# Fitting a minibinder to a helical site on chorismate mutase

The site on this alphaproteobacterial chorismate mutase posed a problem of mixed chemistry: its helices displayed valines, leucines and a proline among charged glutamates, arginines and a lysine. A binder had to accommodate both kinds of surface at close quarters. All structures and binding effects here were computed, not measured.

Target sequence: MIGWRQPACLCLLIAGTATSAQADLFDLIDSRLEWMQDVAAFKHANDRPVEDLEREKVVIDKTLEQAALAGVDPDSAQLFFEAQIEAAKEIQSCWIERWTEDQTSVPESYADLTTEVRPALLDLGGQILDTLSDQPPVSTASQADFLDTVNVECLSDDSRAELFDSLTKVKHAQ

Starting 68-residue binder: NNGGEEDDEENEKIKKILDPIIKEGQAAVDELEKELEKKSGEEAEKIQAILKPMKKILMKLIQFLLLL

This is the structural model for those sequences.
Amino acid sequence: MIGWRQPACLCLLIAGTATSAQADLFDLIDSRLEWMQDVAAFKHANDRPVEDLEREKVVIDKTLEQAALAGVDPDSAQLFFEAQIEAAKEIQSCWIERWTEDQTSVPESYADLTTEVRPALLDLGGQILDTLSDQPPVSTASQADFLDTVNVECLSDDSRAELFDSLTKVKHAQ
Amino acid sequence: NNGGEEDDEENEKIKKILDPIIKEGQAAVDELEKELEKKSGEEAEKIQAILKPMKKILMKLIQFLLLL
Repeated sequence: MIGWRQPACLCLLIAGTATSAQADLFDLIDSRLEWMQDVAAFKHANDRPVEDLEREKVVIDKTLEQAALAGVDPDSAQLFFEAQIEAAKEIQSCWIERWTEDQTSVPESYADLTTEVRPALLDLGGQILDTLSDQPPVSTASQADFLDTVNVECLSDDSRAELFDSLTKVKHAQ
Repeated sequence: NNGGEEDDEENEKIKKILDPIIKEGQAAVDELEKELEKKSGEEAEKIQAILKPMKKILMKLIQFLLLL
């Protein structure tokens, strides 16, 4: 009976798939934010400002186009992606401030912005949109799981809470 | 990054070409989705078969523009 039990194997696969889908979203958000330390290292080494409002607007405008194509409500997606940008800027500013105050902590190397970081960020952003279109809206009951997964260094508790709040408001296009 | 200035100029030319193509493609998707709302059965399936690859191509073009 138990040695070749297809129902048990199928249940584990189904449970793993459902867990993977939810975990994938929060892991994708965390992974995208984890790249911000390399972005910060580039900006610090090159004396570049953290904020680039012109680039940020282009990214948002194109993300809205992608959200519409994916069947995600663009207005609600805009709020969430704007919150991700604000979180990203907070992480970058925090790292740059630490390195400015303690030069011995400055990393000797970092990922290349053009060939490694930007392609990864855009791919992760696309995967986040795909996941949002494929799943029910995120429930406010998922906050503890979100905070446990999205815990990137240099991101404040308030910003993590704001990011989650905006995430729960993302809805499918009607 | 000195080679970046020539790449930036070429990238801006590419963006100027692709932006209107993407906008026209999005408008075509919108028109087909309006037609889909009016259809059912085999006709709806045919429209969906056109829409699905159009959306995939547009998503990839937008992603390509963001890499420039």

The binder's first helix offered polar contacts through Asp19, Lys23 and Gln26, while its second presented Leu58, Met59, Ile62, Leu66 and Leu67. Each step mutated the incumbent, the best design so far, and was judged against it.

## 1. L65V/L67M

Binder Leu65 grazed target Lys62, and Leu67 rested on target Pro119 and Leu122. With L65V/L67M, predicted binding stayed about level, and the incumbent remained. Both replacements kept those contacts. Binder Lys23 lost its salt bridge to target Glu65, suggesting that this pairing was dispensable.

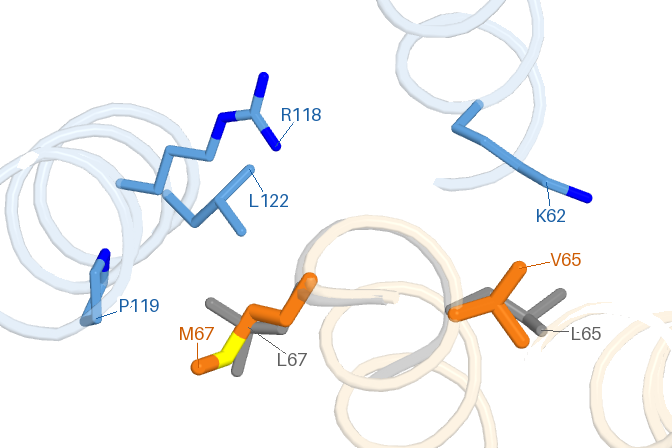
L65V and L67M beside target Lys62, Pro119 and Leu122, with old side chains gray, new ones orange and target residues blue. These views use one predicted model apiece and draw its polar contacts as dashes; the description keeps to bonds found in a majority of the models.

## 2. M59A/L65H

Binder Met59 lay against target Gln66 and Leu69, while Leu65 only brushed target Lys62. The modelled interaction suffered, and the mutations were dropped. The variant could not be placed reliably, so its contacts were unknown. Alanine may have left the target's Leu69 less covered, though histidine could also have contributed.

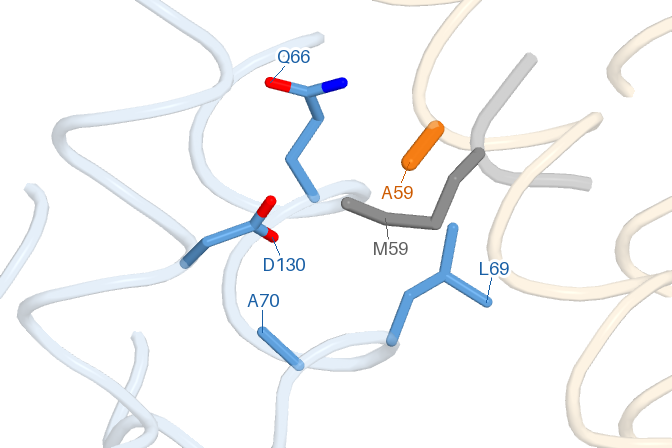
M59A near target Gln66 and Leu69.

## 3. K23A/L67V

Binder Lys23 paired with target Glu65, and Leu67 covered target Pro119 and Leu122. K23A/L67V left a weaker predicted binder, which was set aside. No dependable pose emerged. Since the salt bridge had seemed expendable in step 1, valine's shorter reach was the likelier cause.

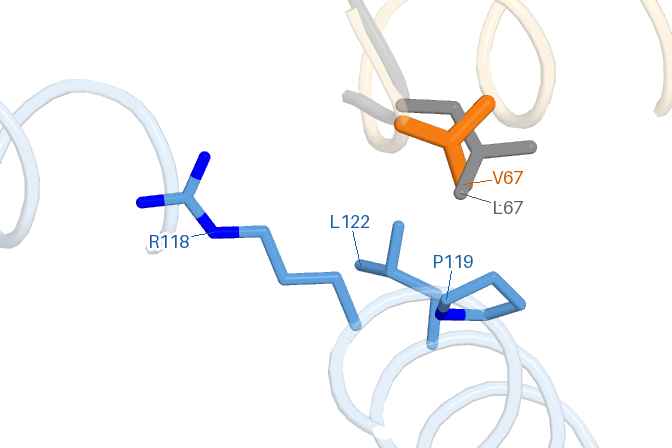
L67V, overlaid on the incumbent's pose, near target Arg118, Pro119 and Leu122.

## 4. M59L/I62K/Q63H

On the second helix, Met59 met target Gln66 and Leu69, Ile62 nestled against target Lys62, Glu65 and Gln66, and Gln63 skimmed target Gln66, Leu122 and Asp123. With these mutations, computed binding went down, and the incumbent stood. The geometry was uncertain, but replacing a packed isoleucine with a positive charge beside the target's Lys62 was plausibly costly.

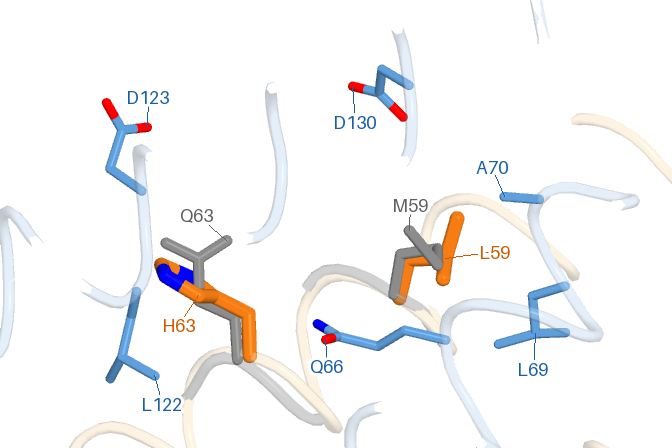
M59L and Q63H, overlaid on the incumbent's pose, near target Gln66, Leu69 and Leu122.

## 5. K23G/I62M

Binder Lys23 and Ile62 both touched target Glu65, with the isoleucine also meeting target Lys62 and Gln66. The predicted interaction suffered, and the variant, which had no trustworthy placement, was discarded. Glycine may have loosened the first helix, or flexible methionine may have fitted less snugly than isoleucine.

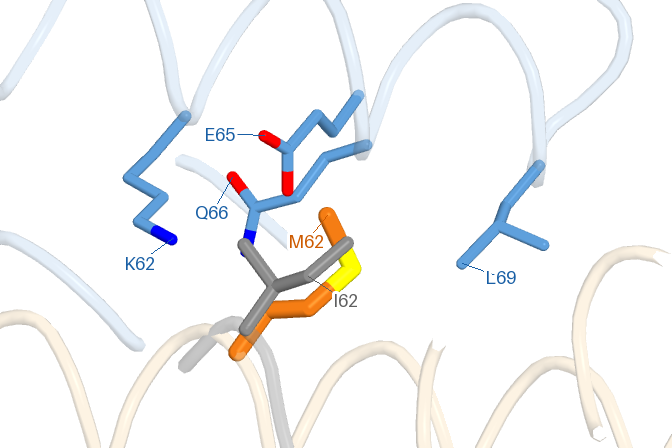
I62M among target Lys62, Glu65 and Gln66.

## 6. L65I/L66K

Binder Leu65 lightly touched target Lys62. Its neighbour Leu66 sat among target Val58, Val59, Lys62 and Leu122 and made a backbone hydrogen bond to target Arg55. L65I/L66K left the binder weaker in the prediction and was not kept. No contacts could be assigned, but burying lysine in that largely nonpolar patch was the probable penalty.

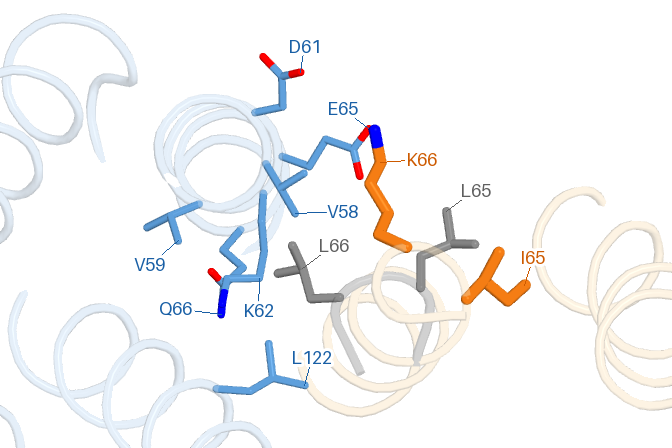
L65I and L66K near target Val58, Val59, Lys62 and Leu122.

## 7. Q26R/K55V/Q63F

Binder Gln26 leaned on target Glu65, Lys55 just reached target Leu69, and Gln63 skirted target Gln66, Leu122 and Asp123. With all three replaced, expected binding fell, and the incumbent held. Without a reliable pose, the contacts offered no explanation.

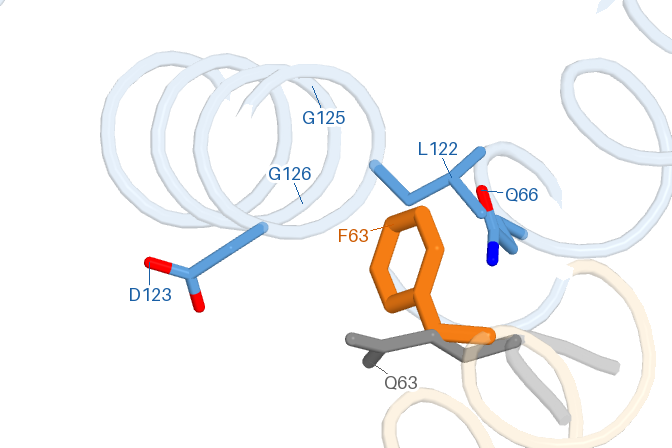
Q63F near target Gln66, Leu122 and Asp123.

## 8. L66T/L67I

Binder Leu66 occupied the patch around target Val58 and Val59, and Leu67 lay on target Pro119 and Leu122. The computed interaction suffered, so both leucines stayed. The variant's placement was unresolved. Threonine and isoleucine both branch close to the backbone, which may have spoiled the packing or the helix's last turn.

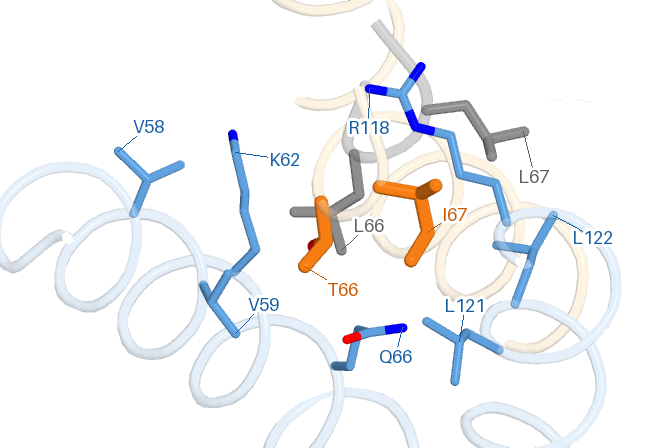
L66T and L67I near target Val58, Val59, Arg118 and Leu122.

## 9. K23E/L67F

Binder Lys23 formed its salt bridge with target Glu65, and Leu67 contacted target Pro119 and Leu122. K23E/L67F left a binder predicted to be about equally good, and the incumbent was retained. Glu23 made no lasting contact, while Phe67 kept leucine's partners and added target Arg118. Position 67 apparently accepted larger nonpolar groups, although a gain there could have masked a loss at 23.

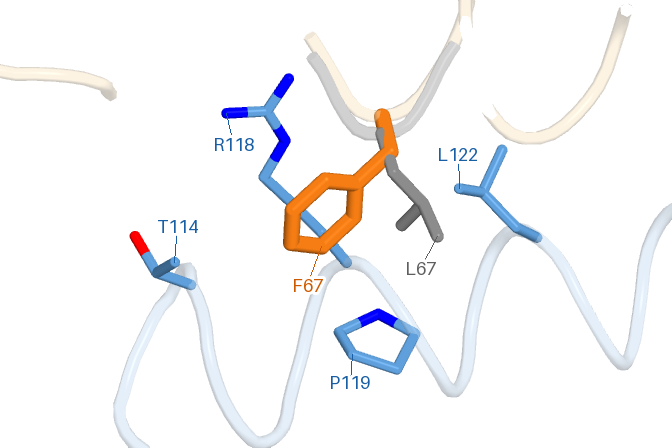
L67F beside target Arg118, Pro119 and Leu122.

## 10. Q26N/M59L/I62H

Binder Gln26, Met59 and Ile62 together covered the target helix at Lys62, Glu65, Gln66 and Leu69. With these mutations, modelled binding declined, and none was adopted. No clear pose was found. As in step 4, a more polar residue at binder position 62 was suspect, but both variants also carried M59L.

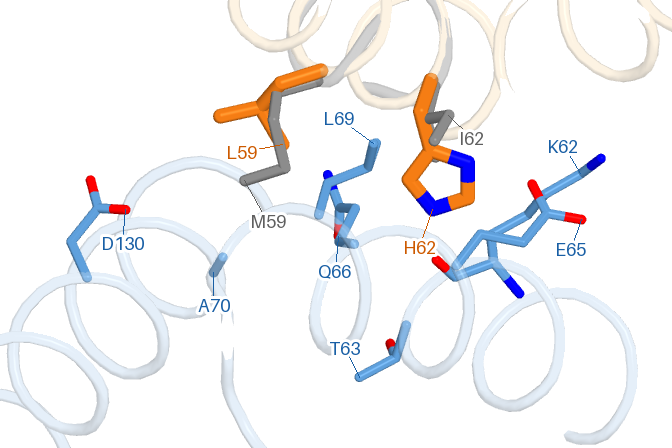
I62H and M59L, overlaid on the incumbent's pose, near target Lys62, Glu65, Gln66 and Leu69.

## 11. M59V/L66E

Binder Met59 pressed on target Gln66 and Leu69, and Leu66 on target Val58, Val59, Lys62 and Leu122. The predicted interaction suffered, leaving the incumbent in place. The new contacts were uncertain. Removing water from a glutamate probably cost more than the target's nearby lysine could repay, and valine may have lacked methionine's reach.

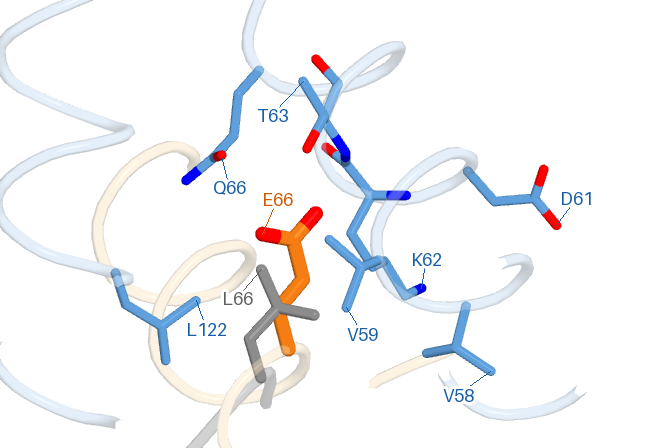
L66E, overlaid on the incumbent's pose, near target Val58, Val59, Lys62 and Leu122.

## 12. L58V/L66W

Binder Leu58 touched target Leu69, while Leu66 sat between the target's valines and Leu122. L58V/L66W left a weaker computed binder with no settled pose, and it was dropped. Tryptophan may have been too bulky, although shortening residue 58 could also have accounted for the loss.

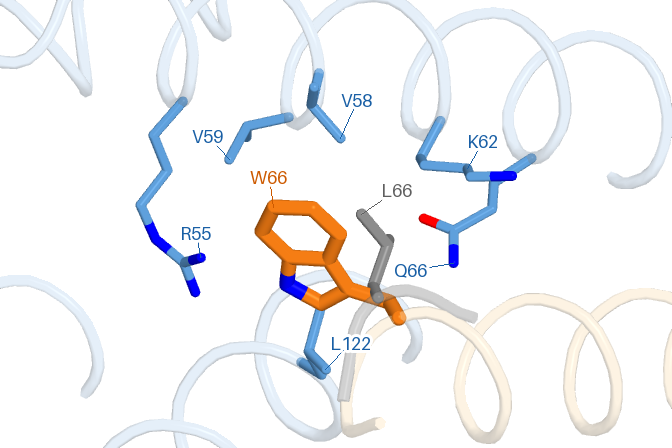
L66W near target Arg55, Val58, Val59 and Leu122.

## 13. K15M/Q26L

On the first helix, Lys15 had no persistent target contact, and Gln26 rested on target Glu65. With K15M/Q26L, predicted binding rose sharply, and the variant became the incumbent.

Leu26 kept the contact with target Glu65 and added Leu69, while Met15 brushed target Val58 and Lys62. Binder Leu68 gained a backbone hydrogen bond to target Arg118. Like charges also drew close: binder Asp19 to target Glu65, and binder Lys23 to target Lys62. Broader nonpolar coverage probably drove the gain, but neither mutation was tested alone.

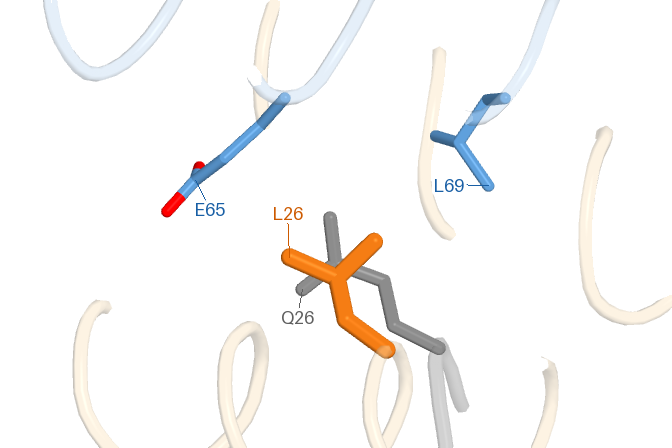
Q26L beside target Glu65 and Leu69.

## 14. N1S/I62K/L67K

Asn1, in the binder's opening loop, grazed target Phe42. Ile62 lay against target Lys62, Glu65 and Gln66, and Leu67 against target Arg118, Pro119 and Leu122. The modelled interaction suffered severely, and the mutations were discarded. No credible placement emerged. Both lysines replaced nonpolar packing residues near positive target side chains, likely combining lost burial with repulsion.

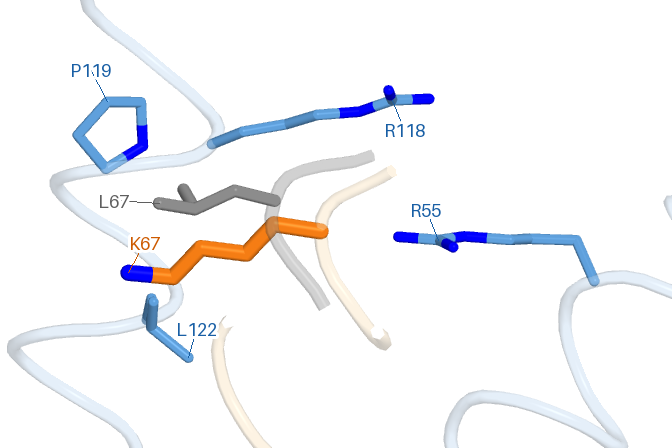
L67K, overlaid on the incumbent's pose, near target Arg118, Pro119 and Leu122.

## 15. D19N/Q63E

Binder Asp19 formed a salt bridge with target Lys62 but also sat near target Glu65, while Gln63 skimmed target Gln66 and Leu122. D19N/Q63E left a stronger predicted binder, which became the incumbent.

Asn19 hydrogen-bonded to target Lys62, and Glu63 settled against target Leu122. Binder Lys23 lost both its salt bridge to target Glu65 and its proximity to target Lys62. The neutral amide may have kept a polar contact while relieving repulsion, though the packing at 63 could share the credit.

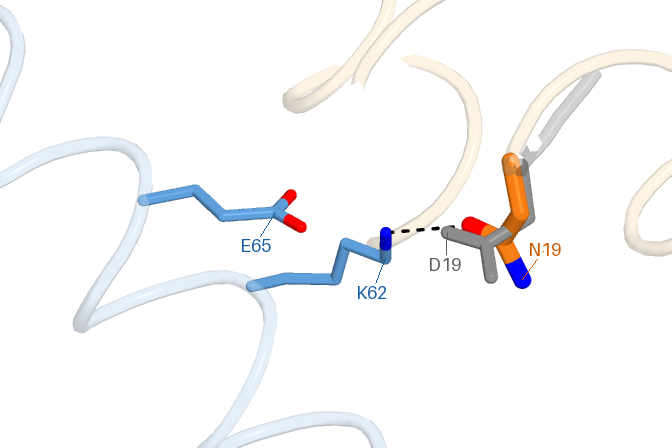
D19N beside target Lys62 and Glu65.

## 16. D30A/E35K/L65I

Asp30 and Glu35, on the binder's first helix, had no stable target contacts, while Leu65 by now packed against target Lys62. With these mutations, computed binding went up, and all three were kept.

Ala30 and Lys35 likewise made no steady contact, Ile65 still met target Lys62, and binder Val29 lost its packing against target Leu69. These contacts did not explain the gain. Alanine's preference for helices or the binder's reduced negative charge may have helped.

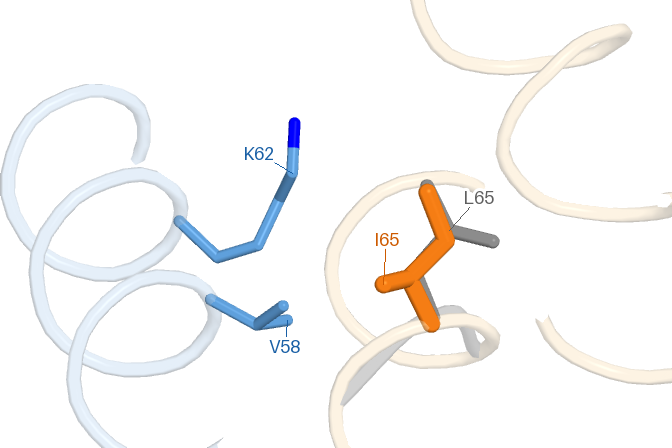
L65I near target Val58 and Lys62.

## The resulting design

The best design came from step 16 and carried K15M/D19N/Q26L/D30A/E35K/Q63E/L65I. It was predicted to bind far better than the start, with a confidently modelled interface.

Final sequence: NNGGEEDDEENEKIMKILNPIIKEGLAAVAELEKKLEKKSGEEAEKIQAILKPMKKILMKLIEFILLL

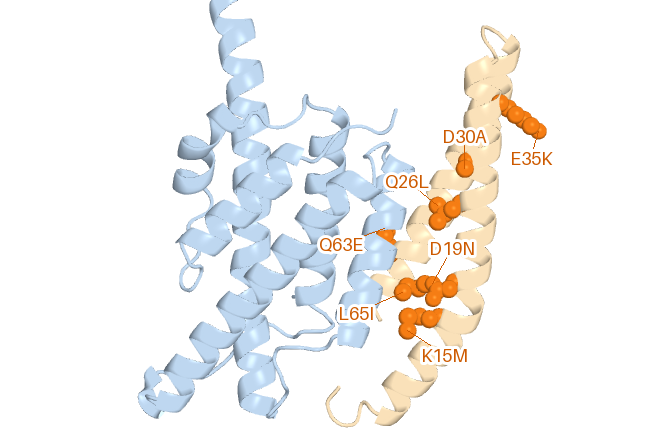
The final complex, with the target pale blue, the binder pale orange and side chains that differ from the start as orange spheres.

## What this target wanted from a binder

The predictions favored a nonpolar face on the second helix: Leu58 and Met59 over target Leu69, Ile62 against target Lys62, Glu65 and Gln66, and Leu66 against target Val59 and Leu122. Position 67, over target Pro119 and Leu122, accommodated leucine, methionine or phenylalanine. Glu63 and Ile65 added flanking packing, and backbone hydrogen bonds tied binder residues 66 and 68 to target Arg55 and Arg118.

On the first helix, they favored nonpolar Met15 and Leu26 on either side of a neutral hydrogen-bonding Asn19. Neither original salt bridge survived in the best design.

They disfavored every variant that replaced binder Met59, Ile62 or Leu66, or put valine, isoleucine or lysine at 67. Because mutations always came in groups, these preferences remained inferences, the clearest being to keep charge out of binder positions 62, 66 and 67.